Nanobody mutations at the interface with Arabidopsis ORC2

The target was origin of replication complex subunit 2 (ORC2) from Arabidopsis thaliana.

Target sequence: MEDIENIEEDEYGFSRNYFLAKELGGASKRSAHKLSDIHIVDEQELRETASTIEMKHSKEISELMSDYKTMYSKWVFELRCGFGLLMYGFGSKKALVEDFASASLTDYSVVVINGYLPSVNLKQVLLALAELLSELLKCKRKSSGSLSKGQETFPSRSMDDILSFLHGPQSGDKDCFICVVVHNIDGPALRDPESQQTLARLSSCSHIRLVASIDHVNAPLLWDKKMVHKQFNWLWHHVPTFAPYNVEGVFFPLVLAQGSTAQTAKTAAIVLQSLTPNGQNVFKILAEYQLSHPDEDGMPTDDLYSASRERFFVSSQVTLNSHLTEFKDHELVKTKRNSDGQECLNIPLTSDAIRQLLLDLNQ

Starting nanobody, numbered sequentially along the chain: QVQLQESGGGLVQPGGSLRLSCAASGFTFSNYAMYWVRQAPEKGLEWVSTINTGGGSTTYKDSVKGRFTVSRDNAKNTLYLQMNSLKPEDAAQYYCARGYVDEFGFHFMTKAPSKMDVRGQGTQVTVSS

Modelled complex:
């Protein structure tokens, strides 16, 4: 998020980049659970093995993609019946979903939202959809193709007005719809409740059909029962592709982050930048503690609460737990209990990665 | 600044082959579906082929299906069009185009050239006996 106004206000946010020691030798010194050591050794071998597997199994992957192609006509039927299609499974689904759209939705207008991009702007998407629908309806009404101006688009209308226009089925033919493809509906610019409510309302519009993919195991937590059952109306399709996340991984790396210190720090920085300032400051307290205490198994949760409350970053244990849940959902923090039964929190990154992370947040 | 530079055109006899290239710069090439469009003399732009962002899905105008193959190399930021069994009606100025709009995180998948970002000079394909 580039924000010149936030940069001016967030210049005071230089305080959110409290970081000290650069090296987190603690990751290599955690004797009870040396997951980072095992992870590091296995990571290089895993990357080489994954590359070899892809080369060895390219024919099997091609056959799998061909099998998915046999399902395209069923997916089109499901969309025409009013269901949303939700694609999940290991590997990037971007190529599969785009192939489906280009091969089977040729008679429909298709708009692709790249949900993995932080630059997604739903109001602009809605405006584009409204303009497209208006053009389609004009073409259906005119017998000769006259270009006379009979209906005006409304680029400055509120999102409620735009959604009301998209919802207006009284003039619409049921065959006149737009398919909206959302790559990573669980992506960083879309995770907030207002964005998900907007997408749910969009999916319920009579002229709109929705196809989406997810990669986070916690993506269903974005939706309440009403959104799932009355608005999105998802049909869940397990479509593992084993394809690399060549595009999404630059912007949406949580599922893809494995082992690289520089890559892991950039991944974590992107996630942290999406959090509230207080959430970022809570994380910084933990990071500074871990850098200062490399021989410990992490920071006791009670100590983090006390430190965060002293600095007015949290007002209650419930507020802290909310931040901790978000950290755990993004794998930024892990919990364990020490021998005394205390819950301790740990950032599973090397000291160099934590130091780079704090530097990246200062930008 | 976004740039698309087409090359590989030339003079060929009916039944011959050409391979067109399109070099892309100034944007994240792998984020965009890409298109080939063409323009015959005294005619408008006509869609020829589409390839998705990863290269796994291609579509073609019916008159070129089976003869043309679109491909891309995302590591080299290059789009290709292999044209085989060329016919006189394939003679045209060929352009590559990217799909619309990375600025707000969405784009259209369309066959209408008016919804495509055509920027280059194109490359001329001439088919004559």
């Amino acid at each position: 998020m580039e924000d010149i106004e936030n940069i001016e206000e967030d210049e005071y946010g230089f305080s959110r980049n409290y970081f000290l020691a650069k090296e987190l030798g603690g990751a290599s010194k955690r004797s009870a659970h040396k997951l980072s050591d095992i992870h590091i050794v296995d990571e290089q071998e895993l990357r080489e093995t994954a590359s070899t597997i892809e080369m060895k199994h390219s024919k099997e992957i091609s056959e799998l993609m061909s099998d998915y192609k046999t399902m395209y006509s069923k997916w089109v039927f499901e969309l025409r019946c009013g269901f949303g299609l939700l694609m999940y499974g290991f590997g990037s689904k971007k190529a599969l979903v785009e192939d489906f759209a280009s091969a089977s939705l040729t008679d429909y207008s298709v708009v692709v939202i790249n949900g993995y991009l932080p630059s997604v702007n739903l109001k602009q998407v809605l405006l584009a959809l409204a303009e497209l629908l208006s053009e389609l309806l004009k073409c259906k009404r005119k017998s000769s193709g006259s270009l006379s101006k009979g209906q005006e688009t409304f680029p400055s209308r509120s999102m409620d007005d735009i959604l009301s226009f998209l919802h207006g089925p009284q003039s619409g033919d049921k065959d006149c719809f737009i398919c909206v493809v959302v790559h990573n509906i669980d992506g960083p610019a879309l995770r907030d409740p207002e964005s998900q409510q907007t997408l749910a309302r969009l999916s319920s519009c009579s002229h709109i059909r929705l196809v989406a993919s997810i990669d986070h195991v916690n993506a269903p937590l974005l939706w309440d029962k009403k959104m799932v059952h009355k608005q999105f109306n998802w049909l869940w399709h397990h479509v593992p592709t084993f394809a690399p996340y060549n595009v999404e991984g630059v912007f949406f790396p949580l599922v893809l982050a494995q082992g690289s210190t520089a890559q892991t720090a950039k991944t974590a920085a992107i996630v942290l930048q999406s959090l509230t300032p207080n959430g970022q400051n809570v994380f910084k307290i933990l990071a500074e503690y871990q850098l200062s205490h490399p021989d410990e198994d992490g920071m006791p949760t009670d100590d983090l609460y006390s430190a965060s409350r002293e600095r007015f970053f949290v007002s209650s244990q419930v507020t802290l737990n909310s931040h901790l849940t978000e950290f755990k959902d993004h794998e930024l923090v892990k919990t364990k209990r020490n021998s005394d039964g205390q819950e301790c929190l740990n950032i599973p990154l090397t000291s160099d990665a934590i130091r780079q992370l704090l530097l990246d947040l200062n930008q | 600044q976004v740039q698309l530079q087409e090359s590989g055109g030339g003079l060929v006899q009916p039944g011959g082959s050409l391979r067109l290239s399109c070099a892309a710069s100034g944007f994240t090439f792998s984020n965009y579906a890409m298109y080939w469009v063409r323009q015959a003399p005294e005619k408008g732009l006509e869609w020829v082929s589409t390839i998705n962002t990863g290269g796994g899905s291609t579509t073609y105008k019916d008159s070129v299906k089976g003869r043309f193959t679109v491909s891309r190399d995302n590591a080299k930021n290059t789009l290709y069009l292999q044209m085989n069994s060329l016919k006189p009606e394939d003679a045209a100025q060929y352009y590559c185009a990217r799909g619309y709009v990375d600025e707000f995180g969405f784009h259209f998948m369309t066959k209408a050239p008016s919804k495509m970002d055509v920027r280059g000079q194109g490359t001329q394909v001439t088919v004559s006996s």

All structures and binding effects described here were computed, not measured.

The first design carried F108->V in the nanobody's CDR3, and predicted binding was about the same. Phenylalanine had rested against target V111 and L132, whereas valine reached only L132. New contacts elsewhere, including a hydrogen bond from binder T110 to target S109, may have offset the loss. The starting sequence remained the baseline.

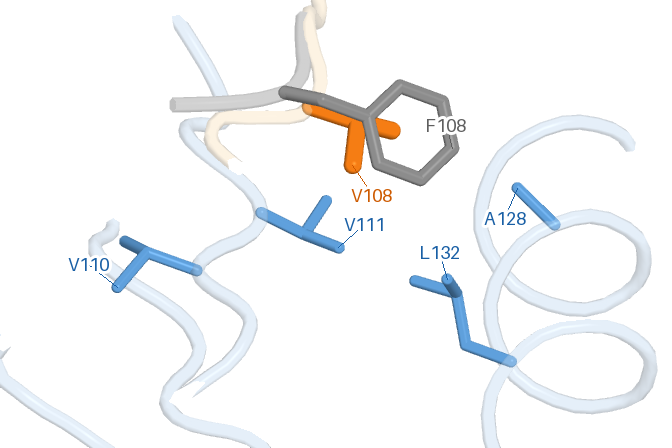
F108->V near target V110, V111, A128 and L132, with the old side chain in gray, the new one in orange and target residues in blue. Here and below, any dashes link polar atoms that lie close in one sampled model; the text follows the consensus of the predictions, so the two can differ.

F104->G, also in CDR3, made no real difference to the prediction and was not kept. The ring's contacts with target N121 and Q124 disappeared, but glycine preserved the backbone hydrogen bond with N121 and added one to Q124. This suggested that the main chain mattered more here than the ring.

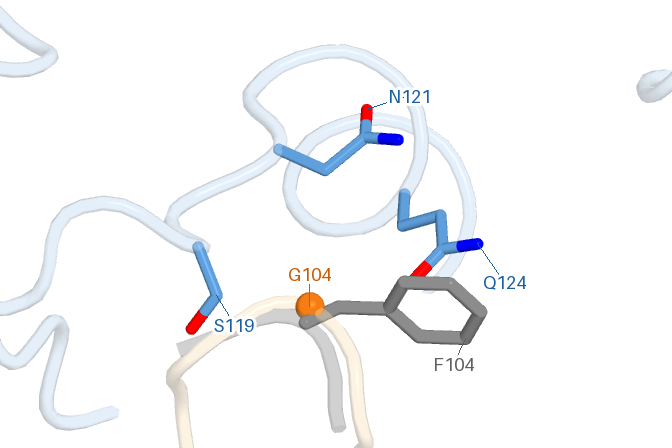
F104->G beside target S119, N121 and Q124.

H107->R, in the middle of CDR3, gave a poorer predicted binder and was dropped. Histidine had lain against target V112, a strand residue, pairing with its backbone and hydrogen bonding to target N114. The arginine design could not be placed reliably on ORC2, so there were no new contacts to explain the decline.

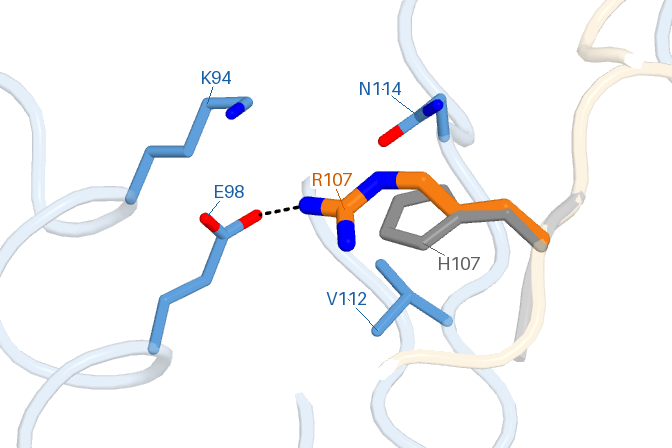
H107->R with target K94, E98, V112 and N114.

With F108->I, the modelled interface improved. Like valine, isoleucine kept target L132 and gave up V111, but its extra carbon may have filled the space beside the helix better than valine did, without the bulk of a ring. Elsewhere, binder N52 gained a hydrogen bond to target D99, and binder K115 a salt bridge to target E131. This design became the baseline.

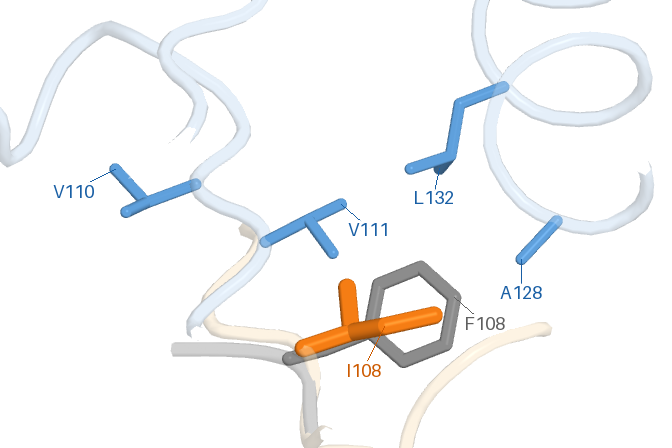
F108->I among target V110, V111, A128 and L132.

The neighboring mutation M109->Y left predicted binding essentially unchanged. Methionine had touched target A101, S102, V110 and V112, spanning a helix and a strand. Tyrosine retained only the V112 contact and the backbone pairing with V110, although new hydrogen bonds from binder S57 to target D99 and S102 may have compensated. The baseline kept methionine.

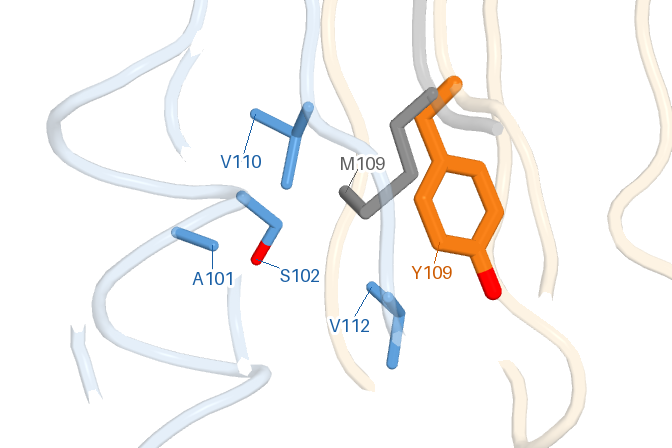
M109->Y with target A101, S102, V110 and V112.

H107->F probably made a poorer predicted binder and was set aside. Phenylalanine kept both the backbone pairing and the side-chain contact with target V112, but the nanobody shifted. Binder I108 lost target L132, binder K115 lost its salt bridge to target E131, and binder K65 approached the similarly charged target K69. Any cost seemed to lie in this wider rearrangement.

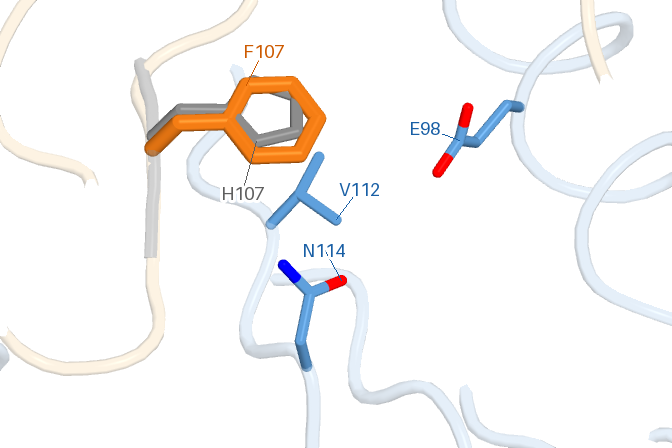
H107->F beside target E98, V112 and N114.

In CDR2, N52->L produced a modelled interface on a par with the baseline and was not adopted. Leucine could not replace asparagine's hydrogen bond to target D99 and found no lasting partner. Other contacts were traded, with binder T59 gaining target S102 and binder M109 losing target A101. The bond to D99 appeared dispensable.

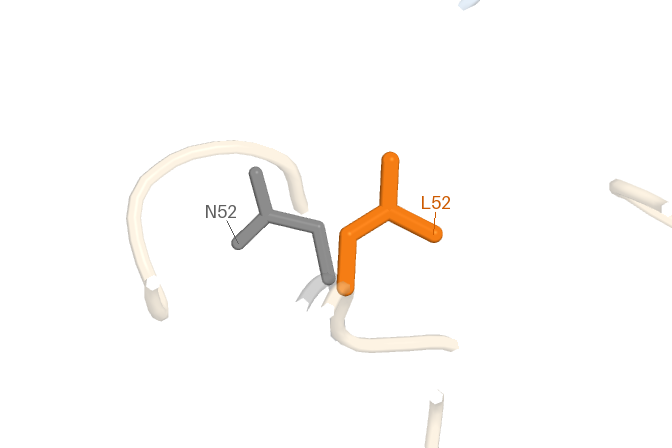
N52->L, with the old binder laid onto the new pose and no target residue near enough to draw.

N52->S gave a far better predicted binder. Serine kept the hydrogen bond to target D99 and also settled against S102 on the same helix. Since losing the bond had cost little with leucine, the likelier advantage was serine's small size, which may have let CDR2 fit more closely. The new baseline carried S52 and I108.

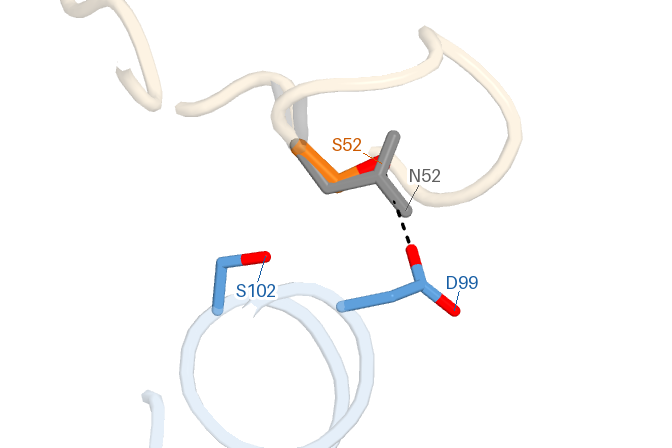
N52->S near target D99 and S102, with the old binder laid onto the new pose.

The next design combined F104->S and K115->W in CDR3, and the modelled interface improved. Serine maintained the contacts with target N121 and Q124 and made a backbone hydrogen bond with N121 that the baseline lacked. Lysine had formed a salt bridge with target E131 and touched L132. Tryptophan instead lay across A128, E131 and L132 of that helix and hydrogen bonded to E135. A broad ring bearing an NH group plausibly suited this partly hydrophobic, partly acidic surface, but neither mutation could be credited alone. Both entered the baseline.

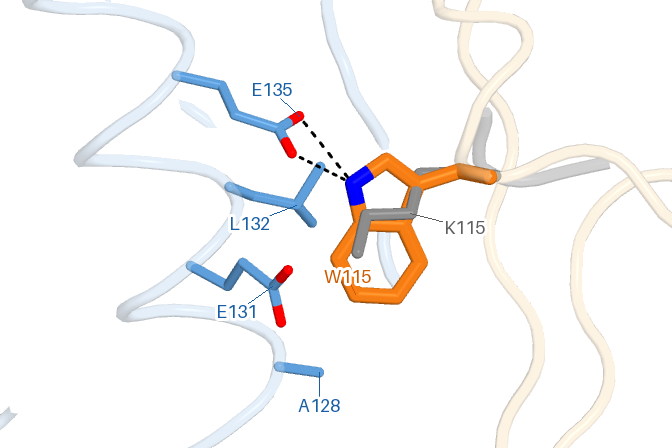
K115->W against target A128, E131, L132 and E135.

After A33->Q in CDR1, predicted binding held level. Both alanine and glutamine only grazed target S102. Binder M109 gained contact with target V112, while binder S52 lost target S102 and A103, among other exchanges that apparently balanced out. Alanine stayed in the baseline.

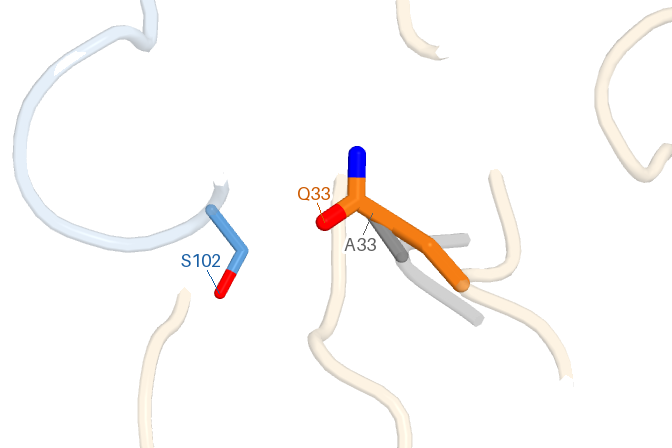
A33->Q beside target S102.

The modelled interface deteriorated sharply with H107->K, which was discarded. Histidine had held its backbone pairing and close contact with target V112, whereas the lysine design had no dependable placement. Together with the arginine result, this suggested that a long, flexible, positive side chain was ill suited to this part of the strand.

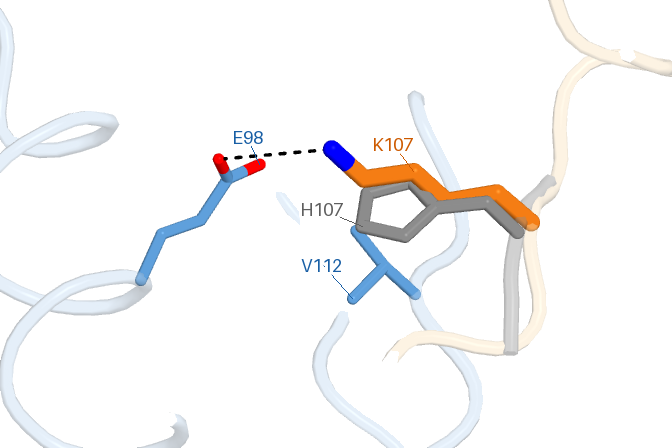
H107->K with target E98 and V112.

Pairing E103->H with W115->K in CDR3 made a much poorer predicted binder, and the baseline stood. Binder position 103 stayed peripheral, brushing target S119 as glutamate and target E11 and Q124 as histidine. Lysine touched target L132 and formed a salt bridge with E135, but lacked tryptophan's contacts with A128 and E131. The nanobody also moved, costing CDR2 contacts with target S102 and A103 and bringing binder D102 near the likewise acidic target E11. Losing tryptophan may have contributed, though its effect was not isolated.

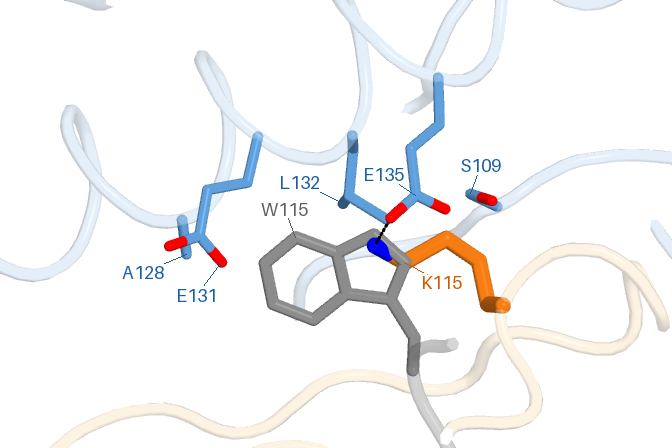
W115->K among target S109, A128, E131, L132 and E135.

S52->E caused a large deterioration in the modelled interface and was rejected. Serine had nestled against target S102 and A103, but the glutamate design yielded no trustworthy arrangement to inspect. Size alone seemed an incomplete explanation, because leucine had matched asparagine. A longer, negative side chain may have been especially unwelcome near target E98 and D99.

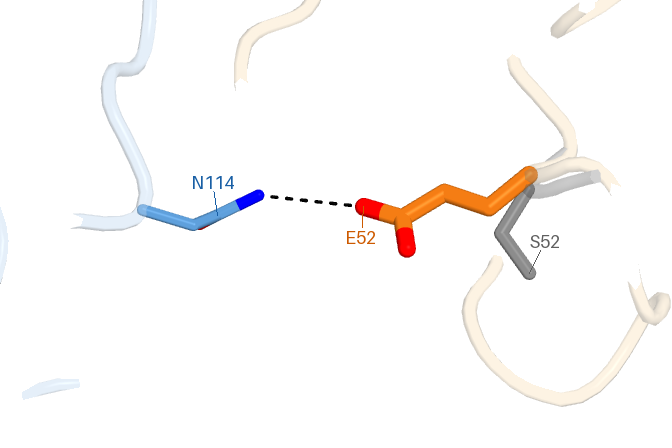
S52->E with target N114, the old binder laid onto the new pose.

A design with H107->Y and K111->N, both in CDR3, was a far poorer predicted binder and was not carried forward. Tyrosine preserved histidine's contacts with target V112. Asparagine exchanged lysine's salt bridge to target D107 for hydrogen bonds to the D107 backbone and to target S109. As with phenylalanine at 107, the nanobody shifted, and this time binder S52 and T53 lost their hold on target S102. The larger ring, the missing charge or both could have been responsible.

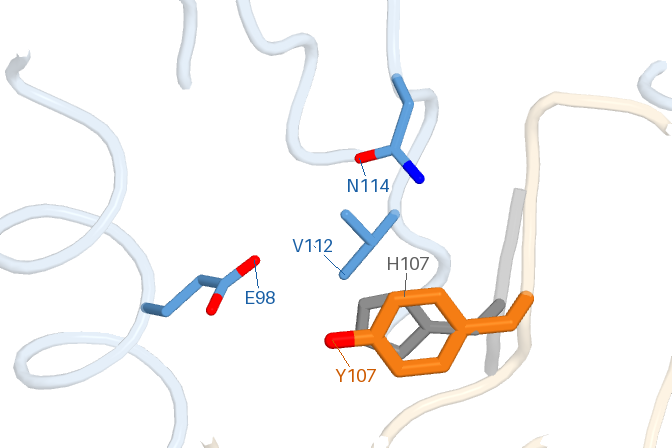
H107->Y near target E98, V112 and N114.

The best design overall carried N52->S, F104->S, F108->I and K115->W. It was a far better predicted binder than the start, and its interface was modelled with confidence.

Its sequence: QVQLQESGGGLVQPGGSLRLSCAASGFTFSNYAMYWVRQAPEKGLEWVSTISTGGGSTTYKDSVKGRFTVSRDNAKNTLYLQMNSLKPEDAAQYYCARGYVDESGFHIMTKAPSWMDVRGQGTQVTVSS

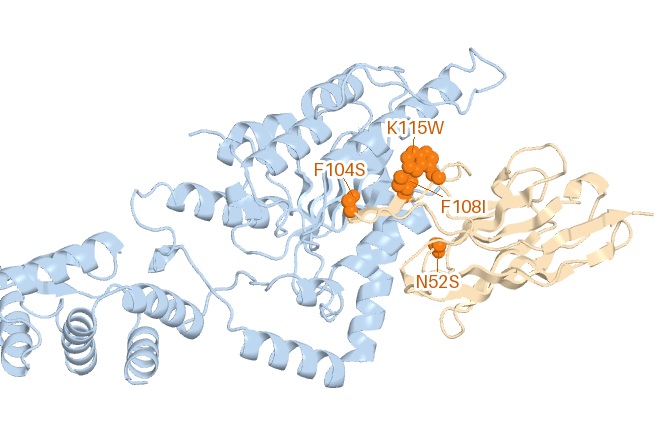
The whole complex, with ORC2 in pale blue, the nanobody in pale orange and the side chains that differ from the start as orange spheres.

The predictions favored a binder whose CDR3 ran along the target strand, with binder G105, H107 and M109 pairing through their backbones with target N114, V112 and V110. Histidine was the preferred residue at 107. Binder F106, never varied, sat among target V111, I113, Q124, V125 and A128, while position 104 needed no large side chain. Against the helix bearing target L132, the models preferred a medium-sized, branched hydrophobic residue, isoleucine, at binder 108, and possibly tryptophan at 115, which was only changed alongside other mutations. In CDR2, they strongly favored a small polar serine at 52, close to target S102 and A103. They argued against glutamate at binder 52, against lysine or arginine at 107 and, less certainly, against a larger aromatic ring there.